Fitting an antibody to a bacterial HMA domain

A small, mostly polar patch of protein is awkward to grip, because water already satisfies its charges and hydrogen bonds, and a binder has to replace whatever water it pushes aside. This site, on a bacterial HMA domain-containing protein, presents an acidic loop, a helix bearing glutamine and arginine, and a little greasy surface from leucine and methionine.

The target sequence is: MNDLTFAVSGLTCQGCVRSVTKAIQKSDPQAQVEVNLDEMKLKAQTQLSAAELQARIEAAGFSGHEIAV

The starting antibody Fv, with its heavy chain (HC) and light chain (LC), is: VH: EVQLVESGGGLVQPGGSLRLSCAASGFTFSNYIIHWVRQAPGKGLEWVASIIPSTGQTYYADSVKGRFTISADTSKNTAYLQMNSLRAEDTAVYYCARIKGNMGFVYWGQGTLVTVSS VL: DIQMTQSPSSLSASVGDRVTITCRASQSIDDALAWYQQKPGKAPKLLIYSADTLLSGVPSRFSGSRSGTDFTLTISSLQPEDFATYYCQQDYSSLRTFGQGTKVEIK

The two are predicted to dock like this:
């Protein structure tokens, strides 16, 4: 289980949140995804690596990068 | 505290132009999406436009697309709404607004009135 | 665009009445619906987000519910300060839309 935090541009609405969550959960159905819309930040508890998570975010049509805590 | 203050409203003739400003304070401006929402006198609310200041990405309602341009100047913590080819139906109070967390529009300005009349 | 059809357009009620306002989305928006209250001369005030979650500080007499694409705002016991116009708003899409509003008048 990895705890990953990403800054994700384009997370502007609740539908966007659901779309990116579904894209992540397609690869890791057990992933827990939290999004903060006002800051456009995504936190995931997932078995995916940061590179895999970034690929899922991009597949959903968003641009993101991992941020250190 | 989060504050949004609109300015630039006034009387303009049809076909004219006007630029509204939304001065923001109390938060890191470049991190937050800024929205314009308008309300014609005696009518309902209509979302108009949004901008992501950090990337410049914009969204427009069909009713204003091609006529209005939203922009942001992060050095001044200010968003703008450039309104061109104004019509009578653009007469409204214009609010700028911001979302809080994953909620909805919690933060609103006081509004600025735009009147488009001959 | 996602159309939000709100009903009724106005209603009159007495203090203590149960008031129900309905909003229907033209397509599925999951629970991505907010309710706002607006008093004359003021900006709107967020009451409920995600269909049924009350904002902190909003009285518990307000509640929201969802059945498919139909959403309901309920005021369980109308108070004098609840005289206002109420709007639903979908935030499922970046192209946000509001219902046309419901004016609640106190008899």
């Amino acid at each position: 289980m990895n705890d990953l935090t990403f800054a994700v541009s384009g997370l502007t609405c609740q539908g966007c949140v659901r779309s990116v969550t579904k894209a992540i959960q397609k690869s890791d159905p057990q992933a827990q995804v939290e999004v903060n819309l006002d800051e456009m930040k995504l936190k995931a508890q997932t078995q995916l690596s940061a590179a895999e998570l970034q690929a899922r975010i991009e597949a959903a049509g968003f641009s993101g990068h991992e941020i250190a805590v | 505290e989060v504050q949004l203050v609109e300015s630039g409203g006034g009387l303009v003739q049809p076909g004219g132009s006007l630029r509204l400003s939304c001065a923001a304070s109390g938060f890191t401006f470049s991190n937050y999406i800024i929205h314009w929402v308008r309300q014609a006198p005696g009518k309902g609310l209509e979302w108009v436009a949004s901008i992501i200041p950090s990337t410049g990405q914009t969204y427009y309602a069909d009713s204003v697309k091609g006529r209005f341009t939203i922009s942001a100047d992060t050095s001044k913590n200010t968003a703008y709404l450039q309104m061109n080819s104004l019509r009578a139906e653009d007469t409204a109070v214009y609010y700028c607004a911001r979302i809080k967390g994953n909620m909805g529009f919690v933060y609103w300005g006081q509004g600025t009135l735009v009147t488009v009349s001959s | 665009d996602i159309q939000m059809t709100q009903s009724p357009s106005s209603l009159s009620a007495s203090v203590g009445d149960r008031v129900t306002i309905t909003c229907r989305a033209s397509q599925s928006i999951d629970d991505a619906l907010a309710w706002y209250q607006q008093k004359p001369g003021k900006a709107p005030k967020l009451l409920i987000y995600s269909a049924d979650t009350l904002l902190s500080g909003v009285p518990s007499r307000f509640s929201g519910s969802r059945s498919g694409t139909d959403f309901t705002l309920t005021i369980s016991s109308l108070q004098p300060e609840d005289f206002a116009t109420y709007y639903c708003q979908q935030d499922y899409s970046s192209l946000r839309t509001f219902g046309q509003g419901t004016k609640v008048e106190i008899k």

Numbering runs sequentially along each chain, and residues without an HC or LC tag belong to the target. Every structure and binding effect here is computed, and none is a laboratory measurement. Each step makes one or more swaps in the parent, the best design so far.

HC Gln57 starts with no stable contact to the target. Does HC Gln57→Glu gain or lose affinity? Neither: predicted affinity is about the same, and the parent stays. The glutamate only grazes target Gly10, while HC's partner chain loses the hydrogen bond from LC Ser94 to target Thr12.

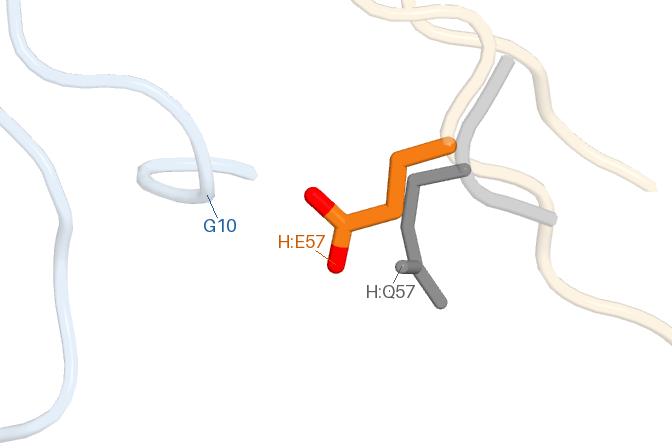
HC Gln57→Glu beside target Gly10, with the old side chain gray, the new one orange and the target blue. Here and below, any dashes link polar atoms that lie close in one sampled model; the text counts only contacts that most of the models share.

HC Tyr59 rests on target Thr12, and LC Asp30 forms a salt bridge with Arg18. Do HC Tyr59→Trp and LC Asp30→Asn make a poorer binder? Yes, a poorer one is predicted. The variant has no reliable modelled placement, so either the larger ring or the missing charge could be responsible.

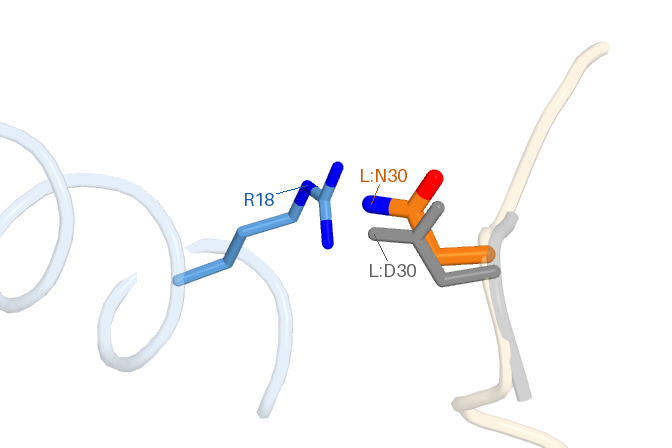
LC Asp30→Asn beside target Arg18.

LC Arg96 hydrogen-bonds to the backbone of target Thr12. Is LC Arg96→Asn enhancing, neutral or detrimental? Detrimental, by prediction. The resulting geometry is uncertain, but asparagine is probably too short to reach the same backbone.

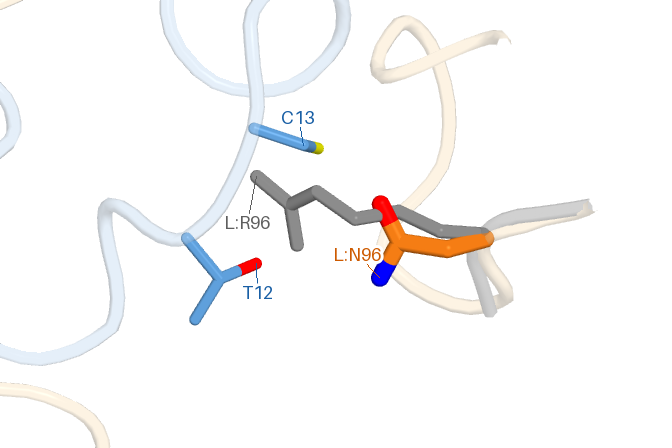
LC Arg96→Asn with target Thr12 and Cys13.

HC Tyr32 lies against target Asp38 and Glu39. Does HC Tyr32→Phe raise or lower affinity? Computed affinity is essentially conserved, and the parent is retained. Phenylalanine covers the same residues, suggesting that the tyrosine hydroxyl contributes little.

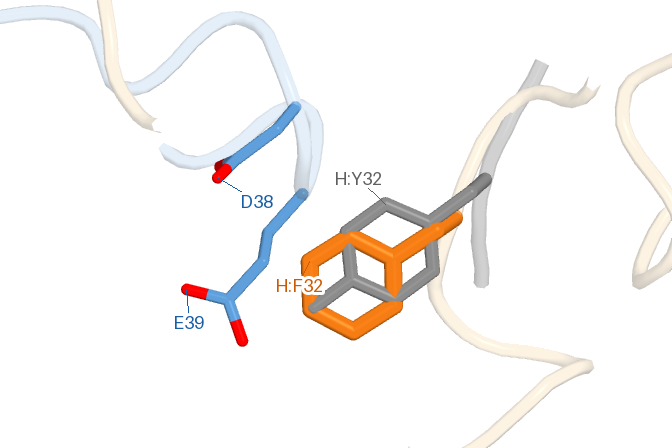
HC Tyr32→Phe with target Asp38 and Glu39.

The next step pairs HC Tyr32→His, against that acidic loop, with LC Ser94→Thr, where serine hydrogen-bonds to target Thr12. Is this a poorer binder? No, it is predicted to be better, and it becomes the parent.

The histidine hydrogen-bonds to both the side chain and the backbone of target Asp38. The threonine preserves the bond to Thr12 and adds packing, presumably through its extra methyl group. Both now combine close contact with polar bonding, though this step cannot divide the credit.

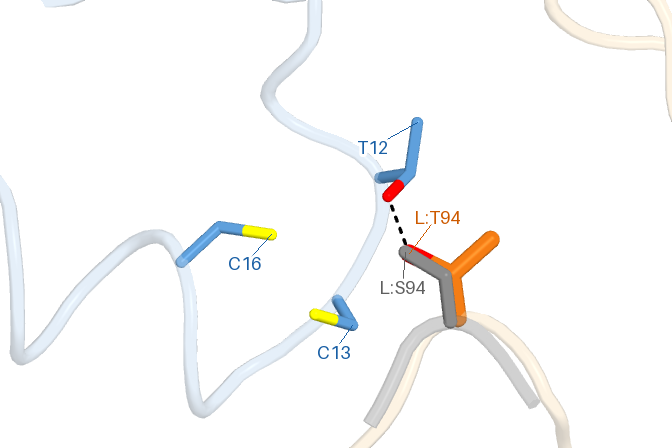
LC Ser94→Thr with target Thr12, Cys13 and Cys16.

HC Lys100 brushes target Asp38, while LC Arg96 holds the Thr12 backbone. Are HC Lys100→Gln and LC Arg96→Tyr together enhancing, neutral or detrimental? The predicted effect is detrimental, with no dependable structure to inspect. Both replacements of LC Arg96 have now accompanied a loss, although removing a positive charge near Asp38 may also matter here.

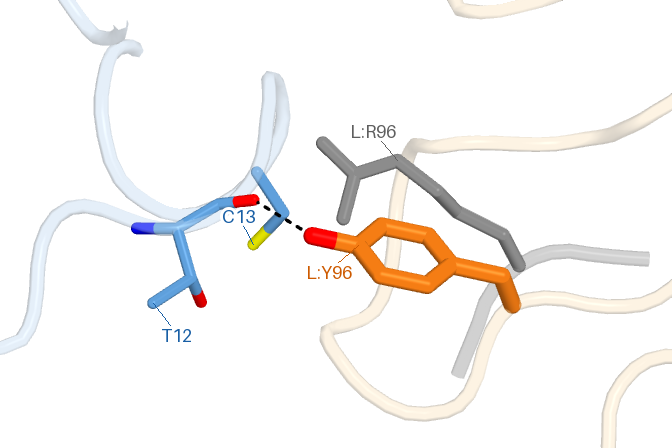
LC Arg96→Tyr near target Thr12 and Cys13.

HC Asn31 skims target Asp38, Glu39 and Met40, and HC Ile52 sits against Met40. Do HC Asn31→Gln and HC Ile52→Leu gain or lose affinity? They gain predicted affinity, and both are carried forward.

The leucine stays on Met40, and the glutamine makes only light contact, now extending to Lys41. More happens nearby: HC His32 meets Glu39, HC Gln57 meets Ser9, and HC Ile33 gives up packing on Thr12 while gaining a backbone-to-backbone hydrogen bond with Asp38. The benefit may come from the heavy chain settling differently against the target.

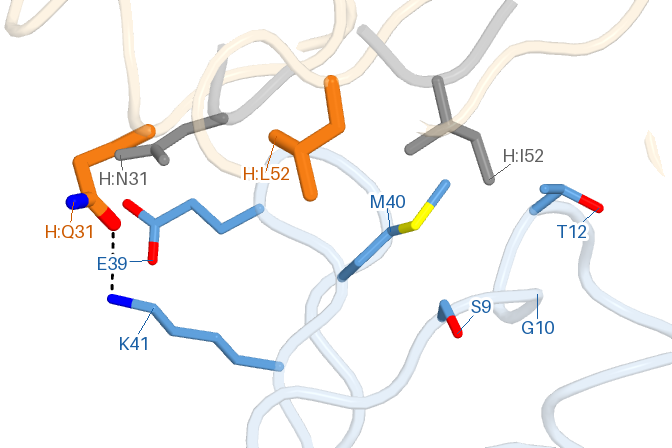
HC Ile52→Leu and HC Asn31→Gln with target Ser9, Gly10, Thr12, Glu39, Met40 and Lys41.

HC Gly101 bonds through its backbone to target Asp38, and LC Tyr92 lies on Gly15, bonding backbone to backbone. Do HC Gly101→Ile and LC Tyr92→Pro make a poorer binder? Yes, a far poorer one in the prediction, with no trustworthy bound arrangement. Proline restricts the backbone and lacks an amide hydrogen, while isoleucine branches close to the main chain. Either could distort a loop that binds through its backbone.

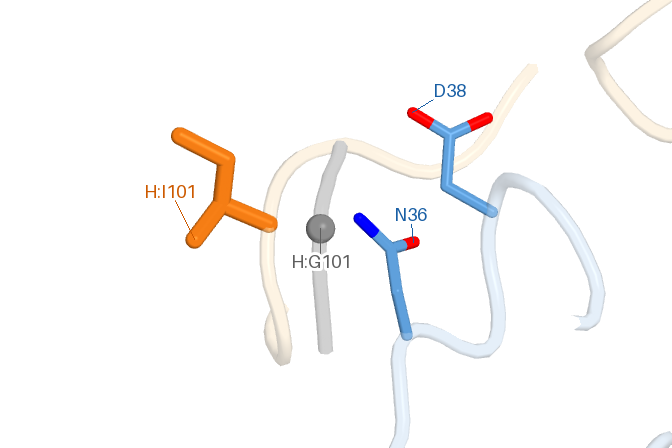
HC Gly101→Ile laid onto the earlier design's pose, near target Asn36 and Asp38.

LC Asp30 pairs with target Arg18, and LC Asp91 has packing and a backbone bond with Gln14. Is combining LC Asp30→Gln with LC Asp91→Ala helpful, neutral or harmful? Harmful to computed affinity. Glutamine still touches Arg18 but cannot make the salt bridge, and alanine keeps the backbone bond but loses the packing. Either loss could explain the result.

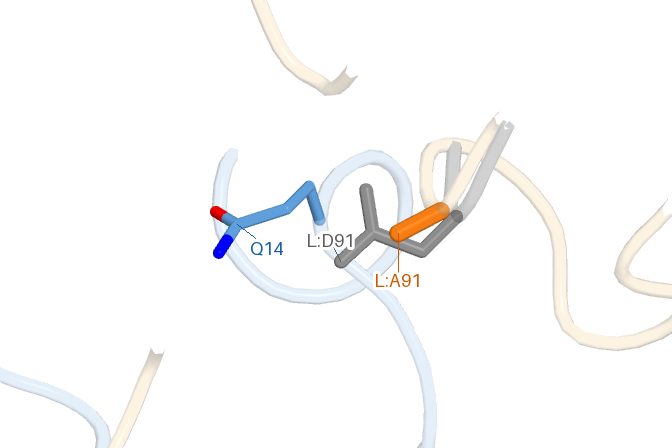
LC Asp91→Ala beside target Gln14.

HC Leu52 leans on target Met40, and LC Asp30 pairs with Arg18. Does affinity rise or fall with HC Leu52→Gly and LC Asp30→Glu? Neither: it is predicted to hold about level, so the parent stays.

Glutamate preserves the salt bridge. Glycine hardly reaches Met40, and HC Gln57 leaves Ser9, but HC Pro53 now meets Met40 and may make up for the missing leucine.

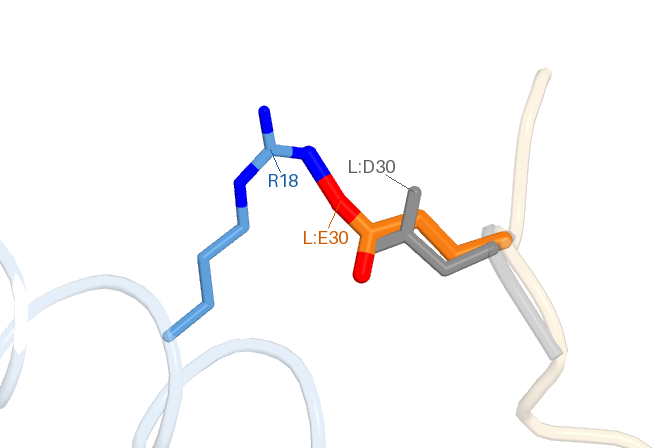
LC Asp30→Glu beside target Arg18.

HC Arg98 forms a salt bridge with target Asp38, while LC Tyr92 rests on Gly15. Do HC Arg98→Tyr and LC Tyr92→Phe weaken binding? Yes, predicted binding is far weaker. Phenylalanine retains the Gly15 contacts, but the new tyrosine merely lies against Asp38, and HC Asn102 loses its packing on Leu37. The broken charge pair is the likelier cause, though it is not tested alone.

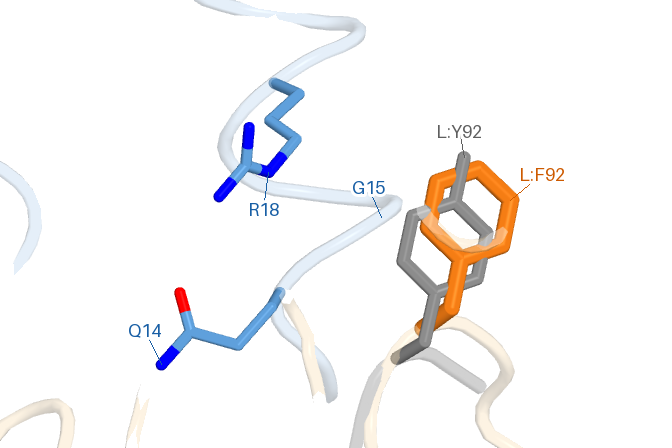
LC Tyr92→Phe with target Gln14, Gly15 and Arg18.

LC Ala32 tucks against target Gln14. Is LC Ala32→His enhancing, neutral or detrimental? Detrimental in the model, even though histidine keeps that contact and adds a hydrogen bond to Arg18. The contacts do not explain the loss, but a ring may be costly to fit where a methyl group was enough.

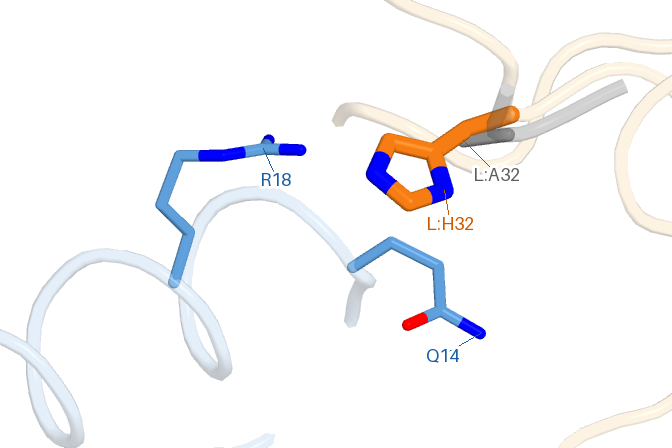
LC Ala32→His with target Gln14 and Arg18.

LC Ser93 grazes target Cys13, and LC Thr94 both bonds to and presses against Thr12. Do LC Ser93→Met and LC Thr94→Ser gain or lose affinity? They lose predicted affinity. Methionine finds no firmer contact, and serine only brushes Thr12 and Cys13. Threonine's methyl group may help hold its hydroxyl in place, although the methionine could share the blame.

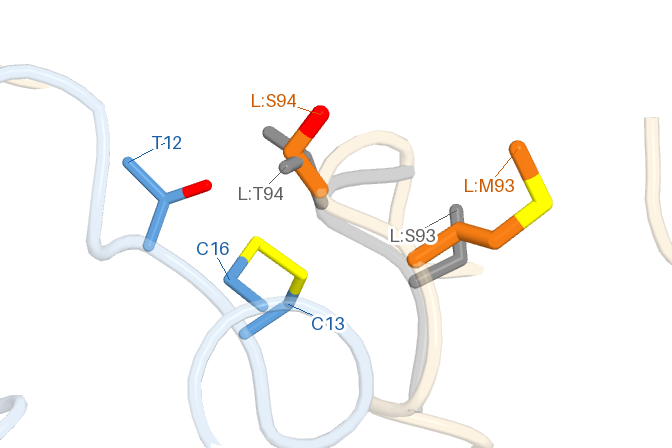
LC Thr94→Ser and LC Ser93→Met with target Thr12, Cys13 and Cys16.

HC Asn102 touches target Leu37 and bonds through its backbone to Gln14, while LC Thr94 holds Thr12. Do HC Asn102→Tyr and LC Thr94→Leu give a poorer binder? Yes, it is expected to be poorer. Tyrosine keeps the Gln14 bond but leaves Leu37, leucine touches Thr12 without a hydroxyl to bond with it, and HC Gly101 loses its bond to the Asp38 side chain. The added bulk seems a poor trade for these interactions.

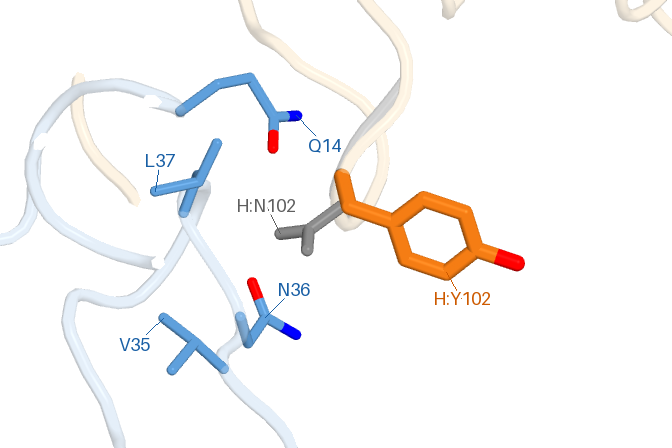
HC Asn102→Tyr with target Gln14, Val35, Asn36 and Leu37.

In the current parent, HC Gln57 rests on target Ser9. Is HC Gln57→Glu enhancing, neutral or detrimental here? It enhances predicted affinity and joins the parent.

Glutamate keeps the Ser9 contact and adds a hydrogen bond to the Gly10 backbone, a natural role for a carboxylate. The same swap is neutral in the starting design, so the intervening swaps have probably brought this position within bonding reach.

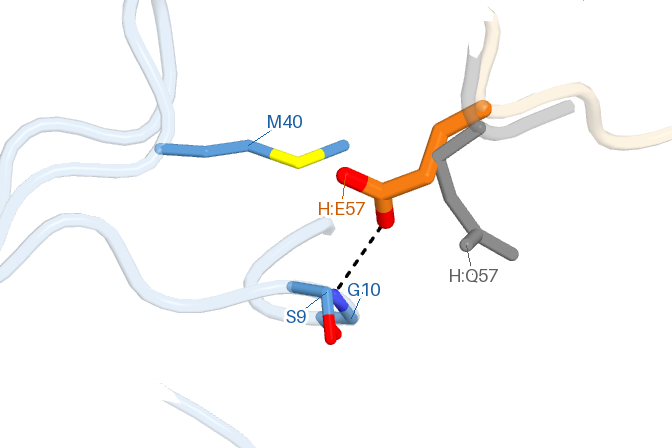
HC Gln57→Glu with target Ser9, Gly10 and Met40.

The backbone of HC Gly101 bonds to both the main chain and the side chain of target Asp38. Does HC Gly101→Arg gain or lose affinity? It gains computed affinity and is kept.

The position now bonds backbone to backbone with Leu37 as well as Asp38, giving up the bond to the Asp38 side chain. No salt bridge appears, so better main-chain pairing is a plausible reason, perhaps helped by general attraction to the acidic loop. This also suggests that the earlier loss with isoleucine and proline does not reflect a strict need for glycine.

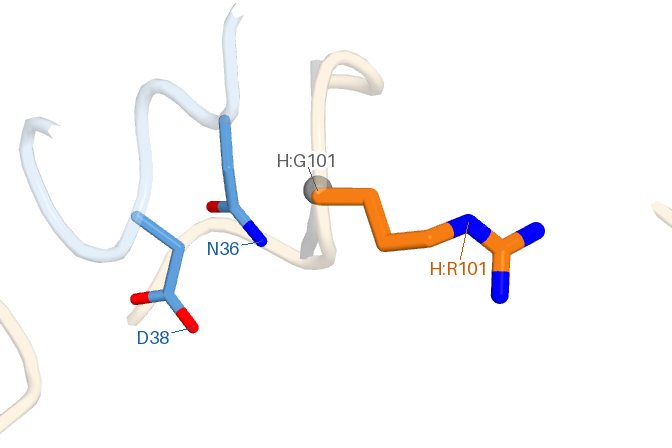
HC Gly101→Arg near target Asn36 and Asp38.

HC Ile33 nestles against target Asp38 and Met40 and shares a backbone bond with Asp38. Is the HC Ile33→Tyr variant a poorer binder? Yes, it is predicted to be far poorer. Its placement is too uncertain to read, but the long aromatic side chain probably overfills the space that isoleucine occupies.

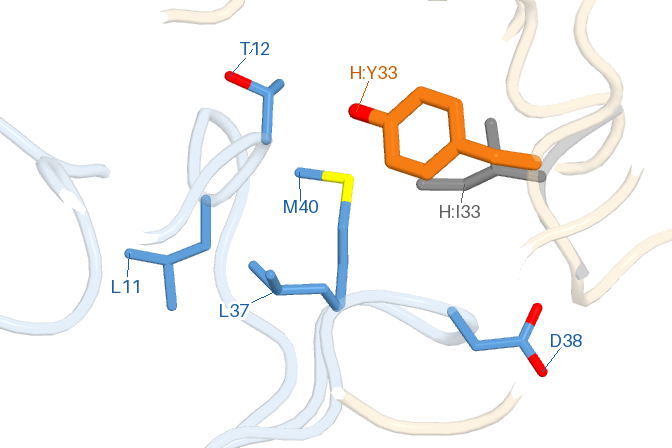
HC Ile33→Tyr with target Leu11, Thr12, Leu37, Asp38 and Met40.

HC Arg98 and LC Asp30 form salt bridges with target Asp38 and Arg18, respectively. Are HC Arg98→Leu and LC Asp30→Glu enhancing, neutral or detrimental? Detrimental to modelled affinity. Leucine makes no lasting contact, glutamate maintains its bridge, and a new hydrogen bond from HC His32 to Glu39 does not rescue the variant. Since LC Glu30 is tolerated in an earlier pairing, the missing arginine is the likely cause.

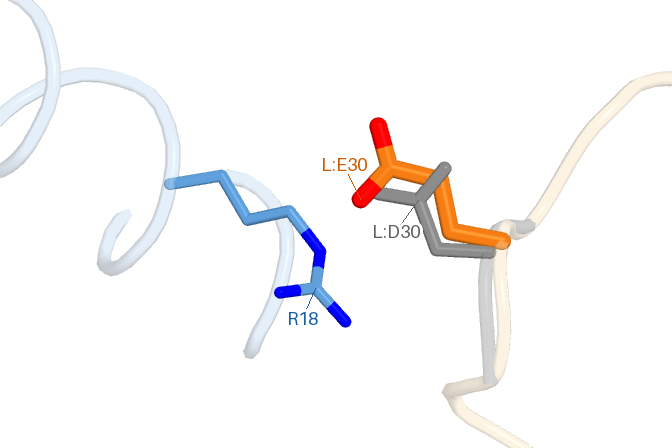
LC Asp30→Glu next to target Arg18.

The best design is therefore the parent formed at the HC Gly101→Arg step. It also carries HC Asn31→Gln, HC Tyr32→His, HC Ile52→Leu, HC Gln57→Glu and LC Ser94→Thr. It is predicted to bind far better than the start, and its interface is modelled with confidence.

Its sequence is: VH: EVQLVESGGGLVQPGGSLRLSCAASGFTFSQHIIHWVRQAPGKGLEWVASILPSTGETYYADSVKGRFTISADTSKNTAYLQMNSLRAEDTAVYYCARIKRNMGFVYWGQGTLVTVSS VL: DIQMTQSPSSLSASVGDRVTITCRASQSIDDALAWYQQKPGKAPKLLIYSADTLLSGVPSRFSGSRSGTDFTLTISSLQPEDFATYYCQQDYSTLRTFGQGTKVEIK

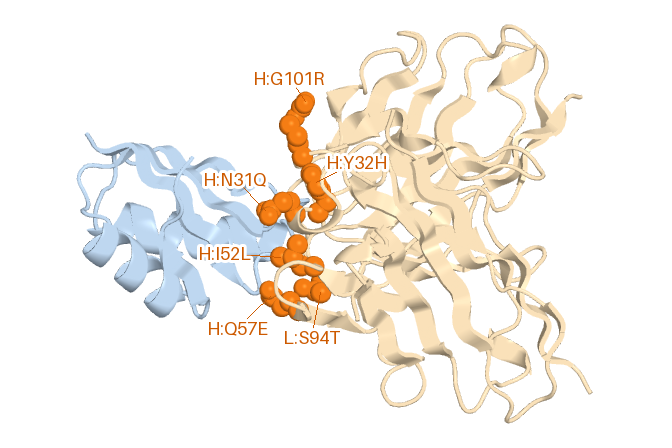
The final complex, with the target pale blue, the binder pale orange and side chains that differ from the start as orange spheres.

The predictions favor a binder that surrounds target Asp38 with a positive charge at HC 98, a hydrogen-bonding ring at HC 32, and backbone partners at HC 33 and HC 101, where isoleucine and arginine, respectively, do best. Next door, Met40 takes nonpolar contact from HC Ile33 and HC Leu52, with some latitude at the latter. HC Glu57 helps once it can reach the Gly10 backbone.

On the light chain, the predictions favor threonine at LC 94 and arginine at LC 96 to hold target Thr12, an acid at LC 30 opposite Arg18, and a small side chain at LC 32. LC Asp91 and LC Tyr92 supply backbone bonds to Gln14 and Gly15. The results argue against removing either salt bridge or putting rings at HC 33 and LC 32 and, less certainly, against proline at LC 92 or isoleucine at HC 101. On this polar site, predicted gains come with well-placed hydrogen bonds, especially to the target's backbone, added while the existing charge pairs stay intact.